A phenylalanine sits on a helix of the target, with another roughly a turn away, amid charged side chains and near a loop bearing a proline and an aspartate. This is the site on a toxin from Hymenobacteraceae that a 79-residue minibinder is modelled against. All structures and binding outcomes here are computer predictions, and none has been measured.

Target sequence: MGTEQTRMPFLEEVEEFLKELHFKIGFRDNVFFEDDRLKNRLALAELRDWGYTGQDRIKFIQSLTVANYSEGPKADNQNIPSQGNLWIFGLVIQSQFKKKKKLEYYIKVQLGSPDSNVVCISFHPAESPIQYPKLRSQKATI

Starting binder: VHFDFSDPRAFEPAGALGYAYAKLGRFDDFLDLYRQAEDQSEESGKEFIVAFRRSAAKDKAVRLRVYDVLQAYIAEQQQ

Backbone model:
């Protein structure tokens, strides 16, 4: 696995990425979810058991802030390189039916080309704890 | 400037003009192009924005400013 992250982005660069991401999703573009991947399919089924719909995944992505940033930008060496760099976020999602049921989700997205939708490559529970380098940076600047 | 957005060949030059307007800070002129496309159809409005993004592919600052302008315009229309 020869994945190489470029330089750790400044806080402002994460903010700018999120602005583009949120605008592209909110302005008449859809998100293409790679739901034929097993982890994503199983995670979608679990989210439905928790009372969510497919539209809710889009709302979760639109709720992401710099505090949710984990990794990226990273080159896409394995999937859809023409769709741009990979950006990875974490988000805790709670069941609507069972108050104690919650999981930390791993969310990997690409902005896509001008001609394509945003691609969500991964939307599933994390298999190990997600790191949030901007959350620590925000607190450290005080 | 007026474009016939029923002709699919109009989008590239309209997008390039939109990018030029945005670089100059002429956002009312940009919005006029967007409205012309929207008057044809919702999908033509989307295609104009795609053409704009293609022309502005290497100019993130202009894209971000246009996104602010478009978000404000759309919010105003949803009164």
């Amino acid at each position: 696995m020869g994945t190489e992250q470029t330089r750790m982005p400044f806080l402002e660069e994460v903010e700018e990425f999120l602005k583009e991401l949120h605008f592209k999703i909110g302005f008449r573009d859809n998100v293409f979810f790679e739901d034929d991947r097993l982890k994503n399919r199983l995670a979608l089924a679990e989210l439905r058991d928790w009372g969510y719909t497919g539209q809710d995944r889009i709302k979760f992505i639109q709720s992401l802030t710099v505090a949710n940033y984990s990794e990226g930008p990273k080159a896409d060496n394995q999937n859809i390189p023409s769709q741009g760099n990979l950006w990875i976020f974490g988000l805790v999602i709670q069941s609507q039916f069972k108050k104690k049921k919650k999981l930390e989700y791993y969310i990997k997205v690409q902005l896509g080309s001008p001609d394509s939708n945003v691609v969500c490559i991964s939307f599933h529970p994390a298999e190990s704890p997600i790191q949030y380098p901007k959350l620590r940076s925000q607190k450290a600047t005080i | 400037v007026h474009f016939d957005f029923s002709d699919p060949r109009a989008f590239e030059p309209a997008g390039a003009l939109g990018y030029a307007y945005a670089k100059l800070g002429r956002f009312d002129d940009f919005l006029d192009l967007y409205r012309q496309a929207e008057d044809q159809s919702e999908e033509s409005g989307k295609e104009f924005i795609v053409a704009f993004r293609r022309s502005a592919a290497k100019d993130k600052a202009v894209r971000l400013r246009v996104y602010d302008v478009l978000q404000a315009y759309i919010a105003e229309q949803q009164q």

The two phenylalanines are the target's Phe23 and Phe27. Its Glu16, Lys19, Glu20 and Arg28 are also helical, while Pro114 and Asp115 lie in the loop. The binder's fourth helix runs along the stretch from Glu16 to Phe27, its third faces Phe27, Arg28 and the loop, and its second reaches Phe27 and Arg28. Each mutant makes one substitution in the best design so far, initially the starting binder, and is compared with it.

With Y67N, predicted affinity falls steeply. The binder's Tyr67, on the fourth helix, lies against the target's Glu20 and Phe23 and forms a hydrogen bond with Glu20. With asparagine there, the model finds no reliable placement for the binder. Asparagine can form hydrogen bonds but is much shorter and has no ring, so lost reach and packing surface are likely causes.

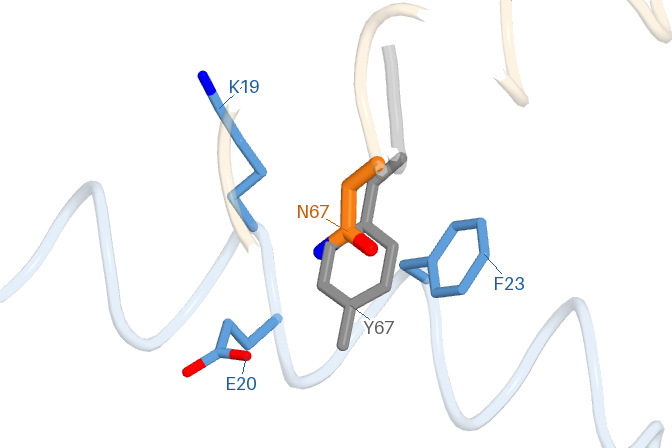
Y67N is shown with the old side chain in gray, the new one in orange, and the target's Lys19, Glu20 and Phe23 in blue. These views use one predicted model apiece and draw its polar contacts as dashes; the text counts only contacts that most of the models share.

D68I is predicted to weaken binding greatly. The neighbouring binder residue, Asp68, forms a salt bridge with the target's Lys19, and the isoleucine mutant has no dependable binding geometry. A branched hydrocarbon offers the lysine's charged tip no partner and may hinder its access to water.

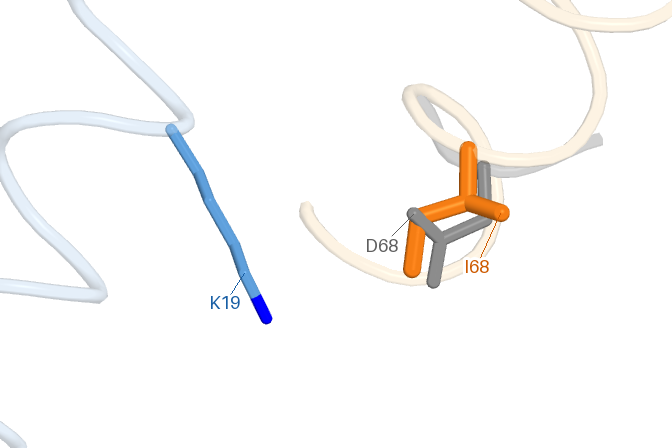
The D68I substitution appears beside the target's Lys19.

E42I leaves predicted affinity about the same. Glu42, on the binder's third helix, rests against the target's Arg28, and isoleucine does likewise. Opposite charges might suggest a salt bridge, but the modelled contact is one of packing, which either side chain can apparently supply.

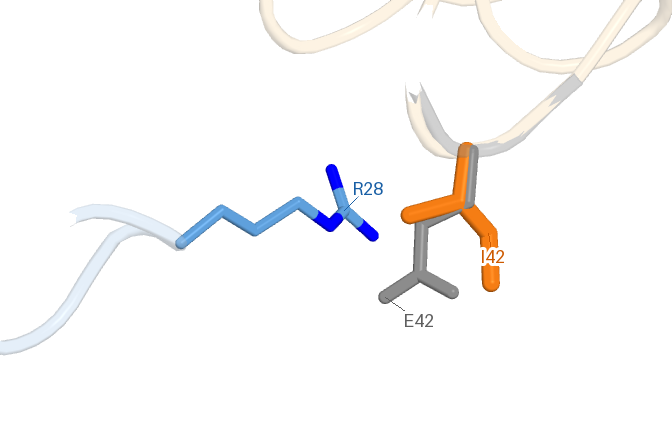
E42I is drawn with the target's Arg28.

The Y67F mutant ranks level with the starting binder. Removing the hydroxyl costs the hydrogen bond to the target's Glu20, but the ring still covers Glu20 and Phe23 and now touches Lys19, while a few contacts shift along the binder's third helix. Read alongside the asparagine mutant, this suggests that the ring matters much more than the hydroxyl.

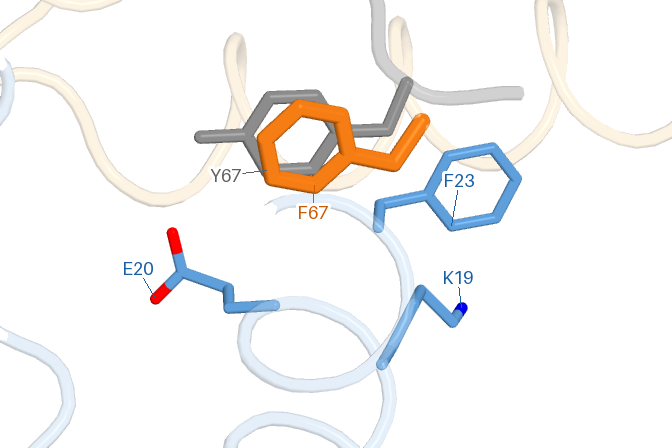
Y67F is seen with the target's Lys19, Glu20 and Phe23.

R63Y makes little difference to the modelled interface's rank. Arg63, on the binder's fourth helix, forms a salt bridge with the target's Glu20, whereas tyrosine leans against Glu20 and Phe23. The binder's Ile49 and Phe52 also reach Phe23, although its Lys60 loses a salt bridge to the target's Glu16 and its Tyr67 loses the hydrogen bond to Glu20. Added packing plausibly offsets the missing polar contacts.

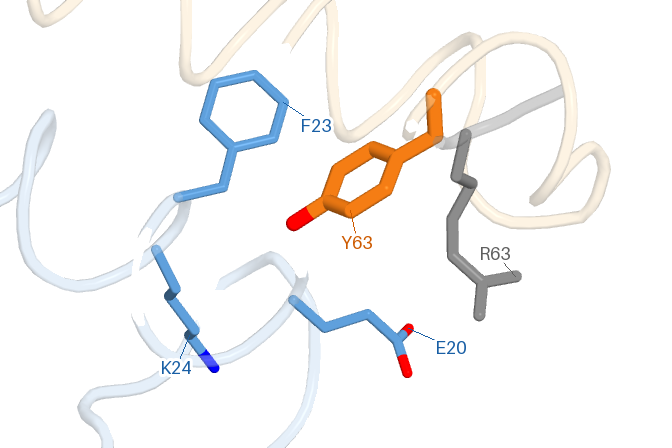
R63Y is shown near the target's Glu20, Phe23 and Lys24.

Predicted affinity decreases with L64A. The binder's Leu64 nestles against the target's Glu16 and Lys19, and with alanine the complex cannot be modelled with confidence. Charged residues have hydrocarbon stems that a leucine can cover, and a lone methyl group is probably too small to do so.

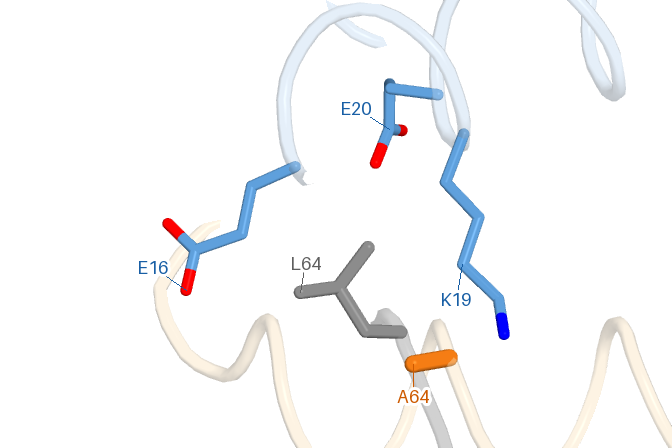
L64A is drawn with the target's Glu16, Lys19 and Glu20.

The modelled interface deteriorates with R63E. Where the binder's arginine paired with the target's Glu20, there is now a negative charge, and no trustworthy bound arrangement emerges. Since neutral tyrosine is tolerated, loss of the salt bridge alone is an incomplete explanation. Glutamate probably adds repulsion while providing none of the ring's packing.

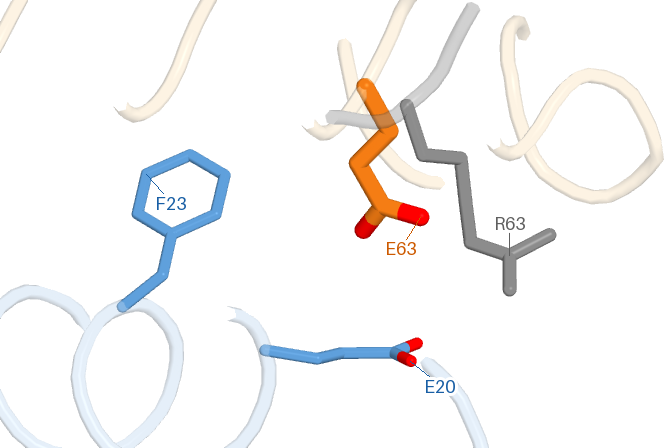
The R63E substitution appears with the target's Glu20 and Phe23.

I74K ranks about where the starting binder does. Ile74, far along the binder's fourth helix, touches the target's Phe27, while lysine makes no lasting contact with the target. This hydrophobic contact seems peripheral enough to give up, with the flexible lysine presumably turning toward water.

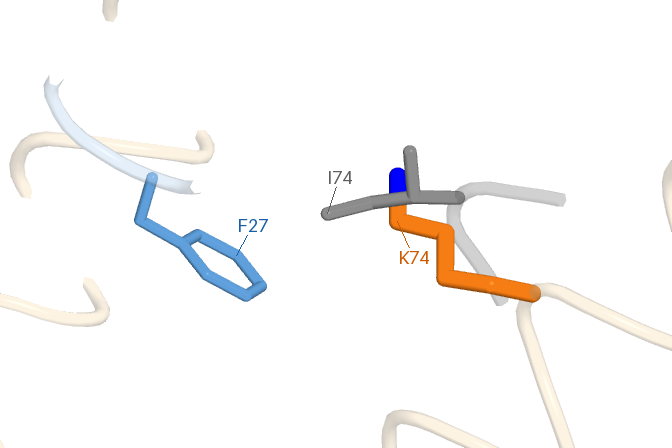
I74K is shown next to the target's Phe27.

For I49M, predicted affinity holds steady. Ile49, on the binder's third helix, sits against the target's Phe27, and methionine keeps that contact. The binder's Lys46 moves its packing from the target's Arg28 to Phe27, which the binder's Leu70 now touches too. A flexible hydrophobic chain of similar size appears to serve as well as the branched one.

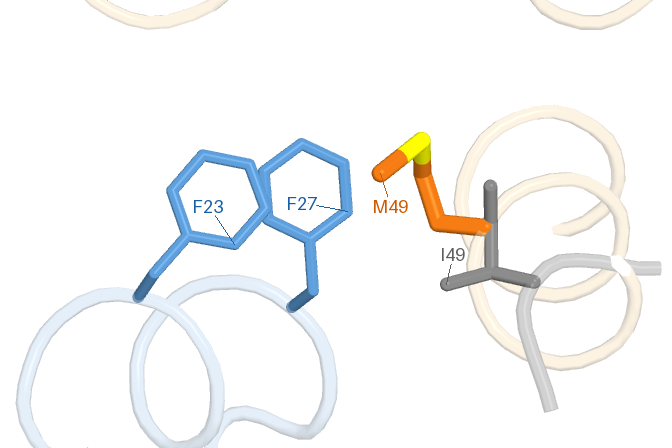
I49M is seen with the target's Phe23 and Phe27.

K60E is predicted neither to strengthen nor to weaken binding appreciably. Lys60, on the binder's fourth helix, forms a salt bridge with the target's Glu16, and the substitution puts a negative charge near both Glu16 and Glu20. The contacts alone would suggest a penalty. Perhaps water screens the charges here, a reminder that a modelled salt bridge need not contribute much.

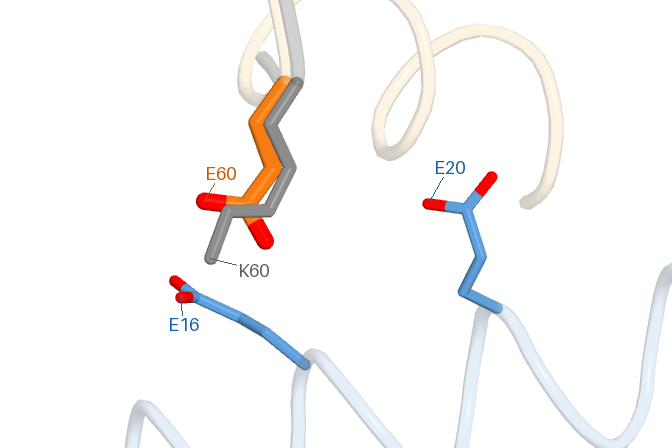
K60E is drawn with the target's Glu16 and Glu20.

D68S also leaves the ranking essentially unchanged. Serine replaces the binder's salt bridge to the target's Lys19 with a hydrogen bond, and the binder's Tyr67 loses its hydrogen bond to the target's Glu20. Together with the isoleucine result, this implies that position 68 needs a small polar partner for the lysine, with a full charge being optional. None of the substitutions up to this point is carried forward.

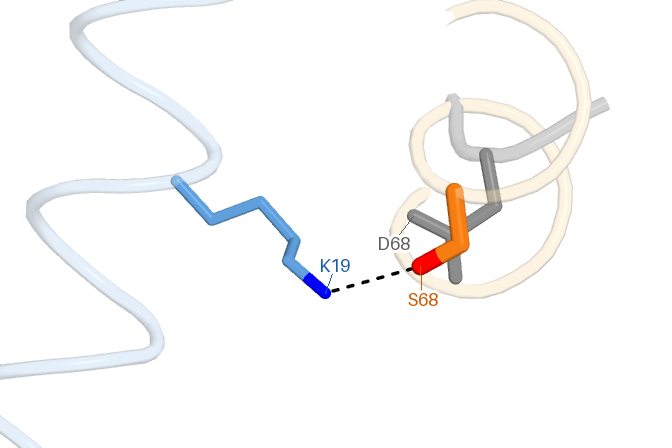
D68S is shown beside the target's Lys19.

With R53L, predicted affinity rises sharply. Arg53, on the binder's third helix, has mixed surroundings: it forms a salt bridge with the target's Asp29 and a hydrogen bond to the backbone of Pro114, but lies near the positively charged Lys24. Leucine gives up all of these and settles against Pro114. Elsewhere, the binder's Lys46 shifts from the target's Arg28 to Phe27, and its Tyr34 and Ile74 no longer touch Phe27. The gain may come from covering the proline's nonpolar ring, from relieving repulsion, or from both. This mutant becomes the best design so far.

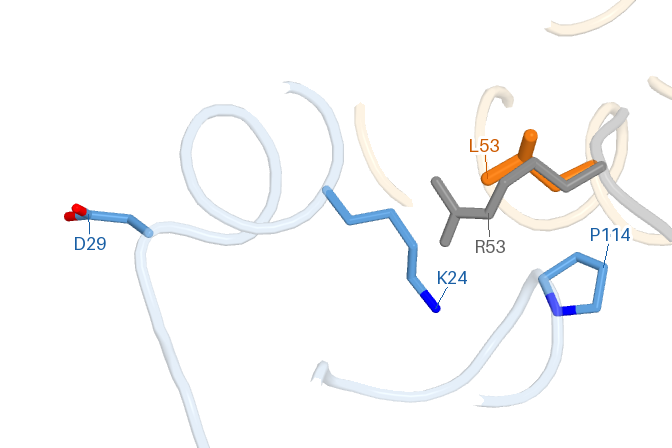
R53L appears among the target's Lys24, Asp29 and Pro114.

Added to that design, I49W ranks far lower and is discarded. Tryptophan contacts the target's Phe27 just as the binder's isoleucine does, so the contacts do not explain the drop. Since methionine was tolerated, albeit before R53L, a reasonable inference is that the space takes a medium hydrophobic side chain but not a large, rigid double ring.

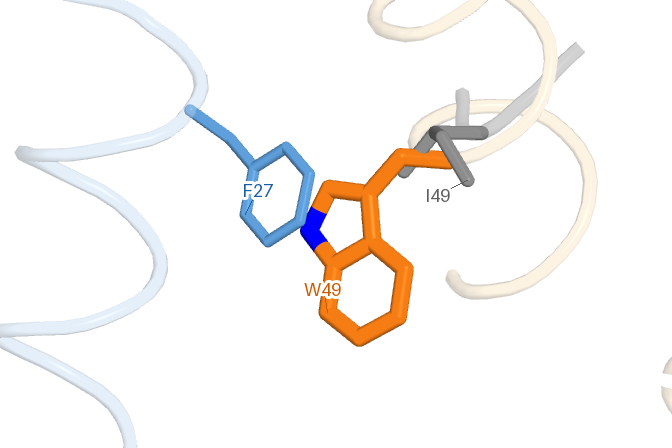
I49W is drawn against the target's Phe27.

R54N is predicted to strengthen binding. The binder's Arg54 forms a salt bridge with the target's Asp115, whereas the shorter asparagine lies against Pro114, next to the binder's Leu53. A close fit to the loop may be worth more than an ion pair made by a long, mobile side chain. The best design so far now carries both R53L and R54N.

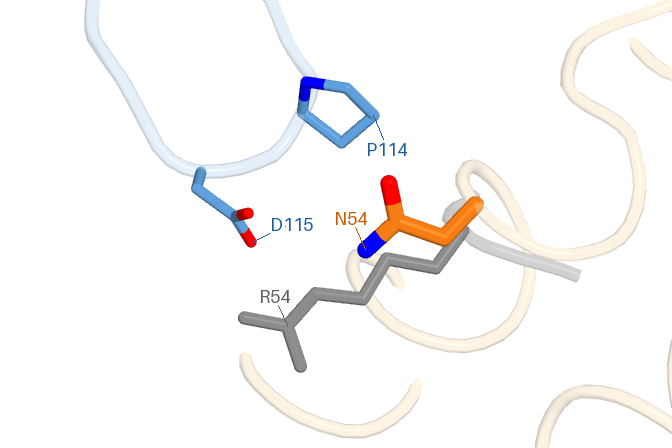
R54N is shown with the target's Pro114 and Asp115.

R63T brings a large decrease in predicted affinity and is not kept. The binder's salt bridge from position 63 to the target's Glu20 disappears, and threonine finds no consistent contact in its place. The binder's Lys60 switches from the target's Glu16 to Glu20, and its Tyr67 loses the hydrogen bond to Glu20. Across the variants tried, position 63 seems to need a side chain that engages Glu20, by opposite charge or by broad packing. Threonine does neither, and is also less suited to a helix.

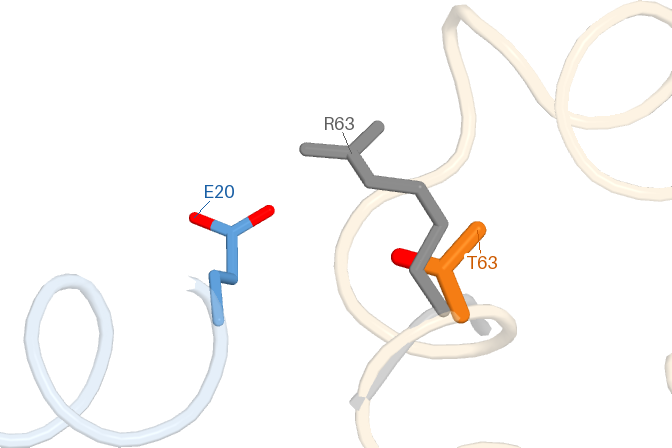
R63T is seen near the target's Glu20.

The Q71F mutant ranks lower, so glutamine stays. In the best design so far, Gln71 on the binder's fourth helix only grazes the target's Phe23, while phenylalanine makes fuller contact with it. Pairing aromatic rings looks attractive, and the contacts give no clear reason for the loss. The extra bulk may disturb how the helix sits.

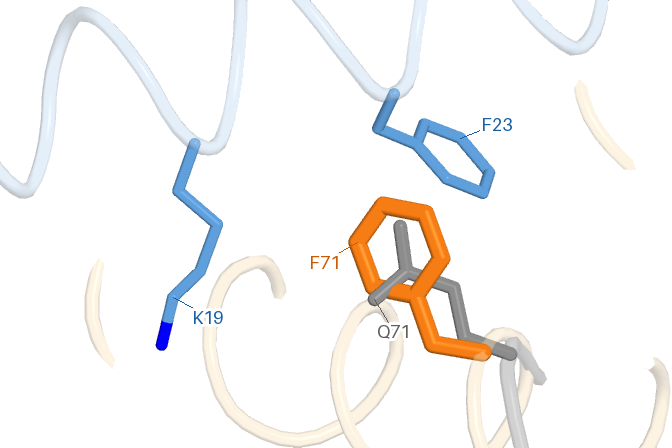
Q71F is drawn with the target's Lys19 and Phe23.

With V50S, the modelled interface deteriorates badly, and the substitution is dropped. The binder's Val50, on the third helix, now touches the target's Phe27, Pro114 and Asp115, bridging the helical part of the site and the loop. Serine trades that packing for a hydrogen bond to the target's Arg28, and the binder's Tyr34 regains contact with Phe27. These gains apparently cannot replace a nonpolar side chain filling the junction.

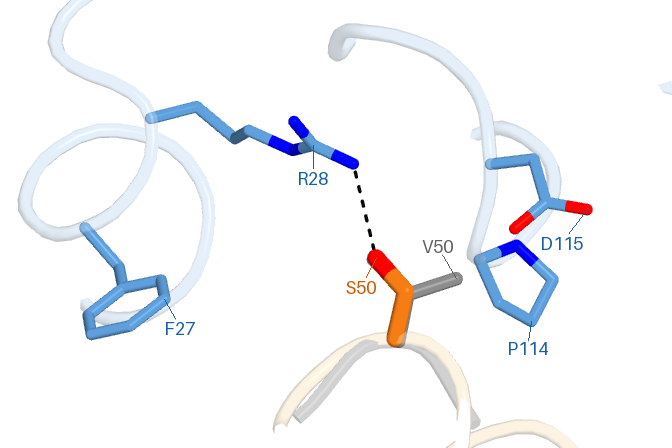
V50S is shown among the target's Phe27, Arg28, Pro114 and Asp115.

The best design overall is the starting binder with R53L and R54N. It ranks far higher than the start, and its interface is predicted with confidence.

Final binder: VHFDFSDPRAFEPAGALGYAYAKLGRFDDFLDLYRQAEDQSEESGKEFIVAFLNSAAKDKAVRLRVYDVLQAYIAEQQQ

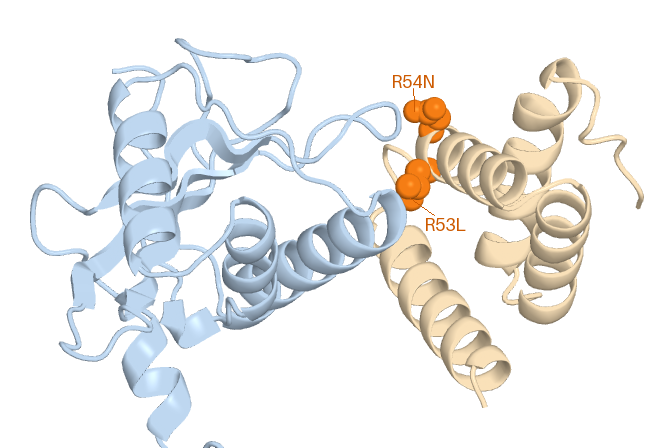
The whole final complex shows the target in pale blue and the binder in pale orange, with the side chains that differ from the start as orange spheres.

For this target, the predictions favor a binder that covers both phenylalanines and fits snugly against Pro114. On the binder's third helix, that means a medium hydrophobic residue such as isoleucine or methionine at 49 for the target's Phe27, valine at 50 between Phe27 and the loop, and leucine at 53 and asparagine at 54 against the proline, in preference to arginines. On the fourth helix, they favor an aromatic ring at 67 over the target's Glu20 and Phe23, leucine at 64 against Glu16 and Lys19, arginine or tyrosine at 63 for Glu20, and aspartate or serine at 68 for Lys19. Binder positions 42, 60 and 74 tolerate the changes tried. The predictions disfavor shrinking the packing residues at 50, 64 and 67, placing a short or acidic residue at 63, putting a branched hydrophobic residue at 68, and adding aromatic bulk at 49 or 71.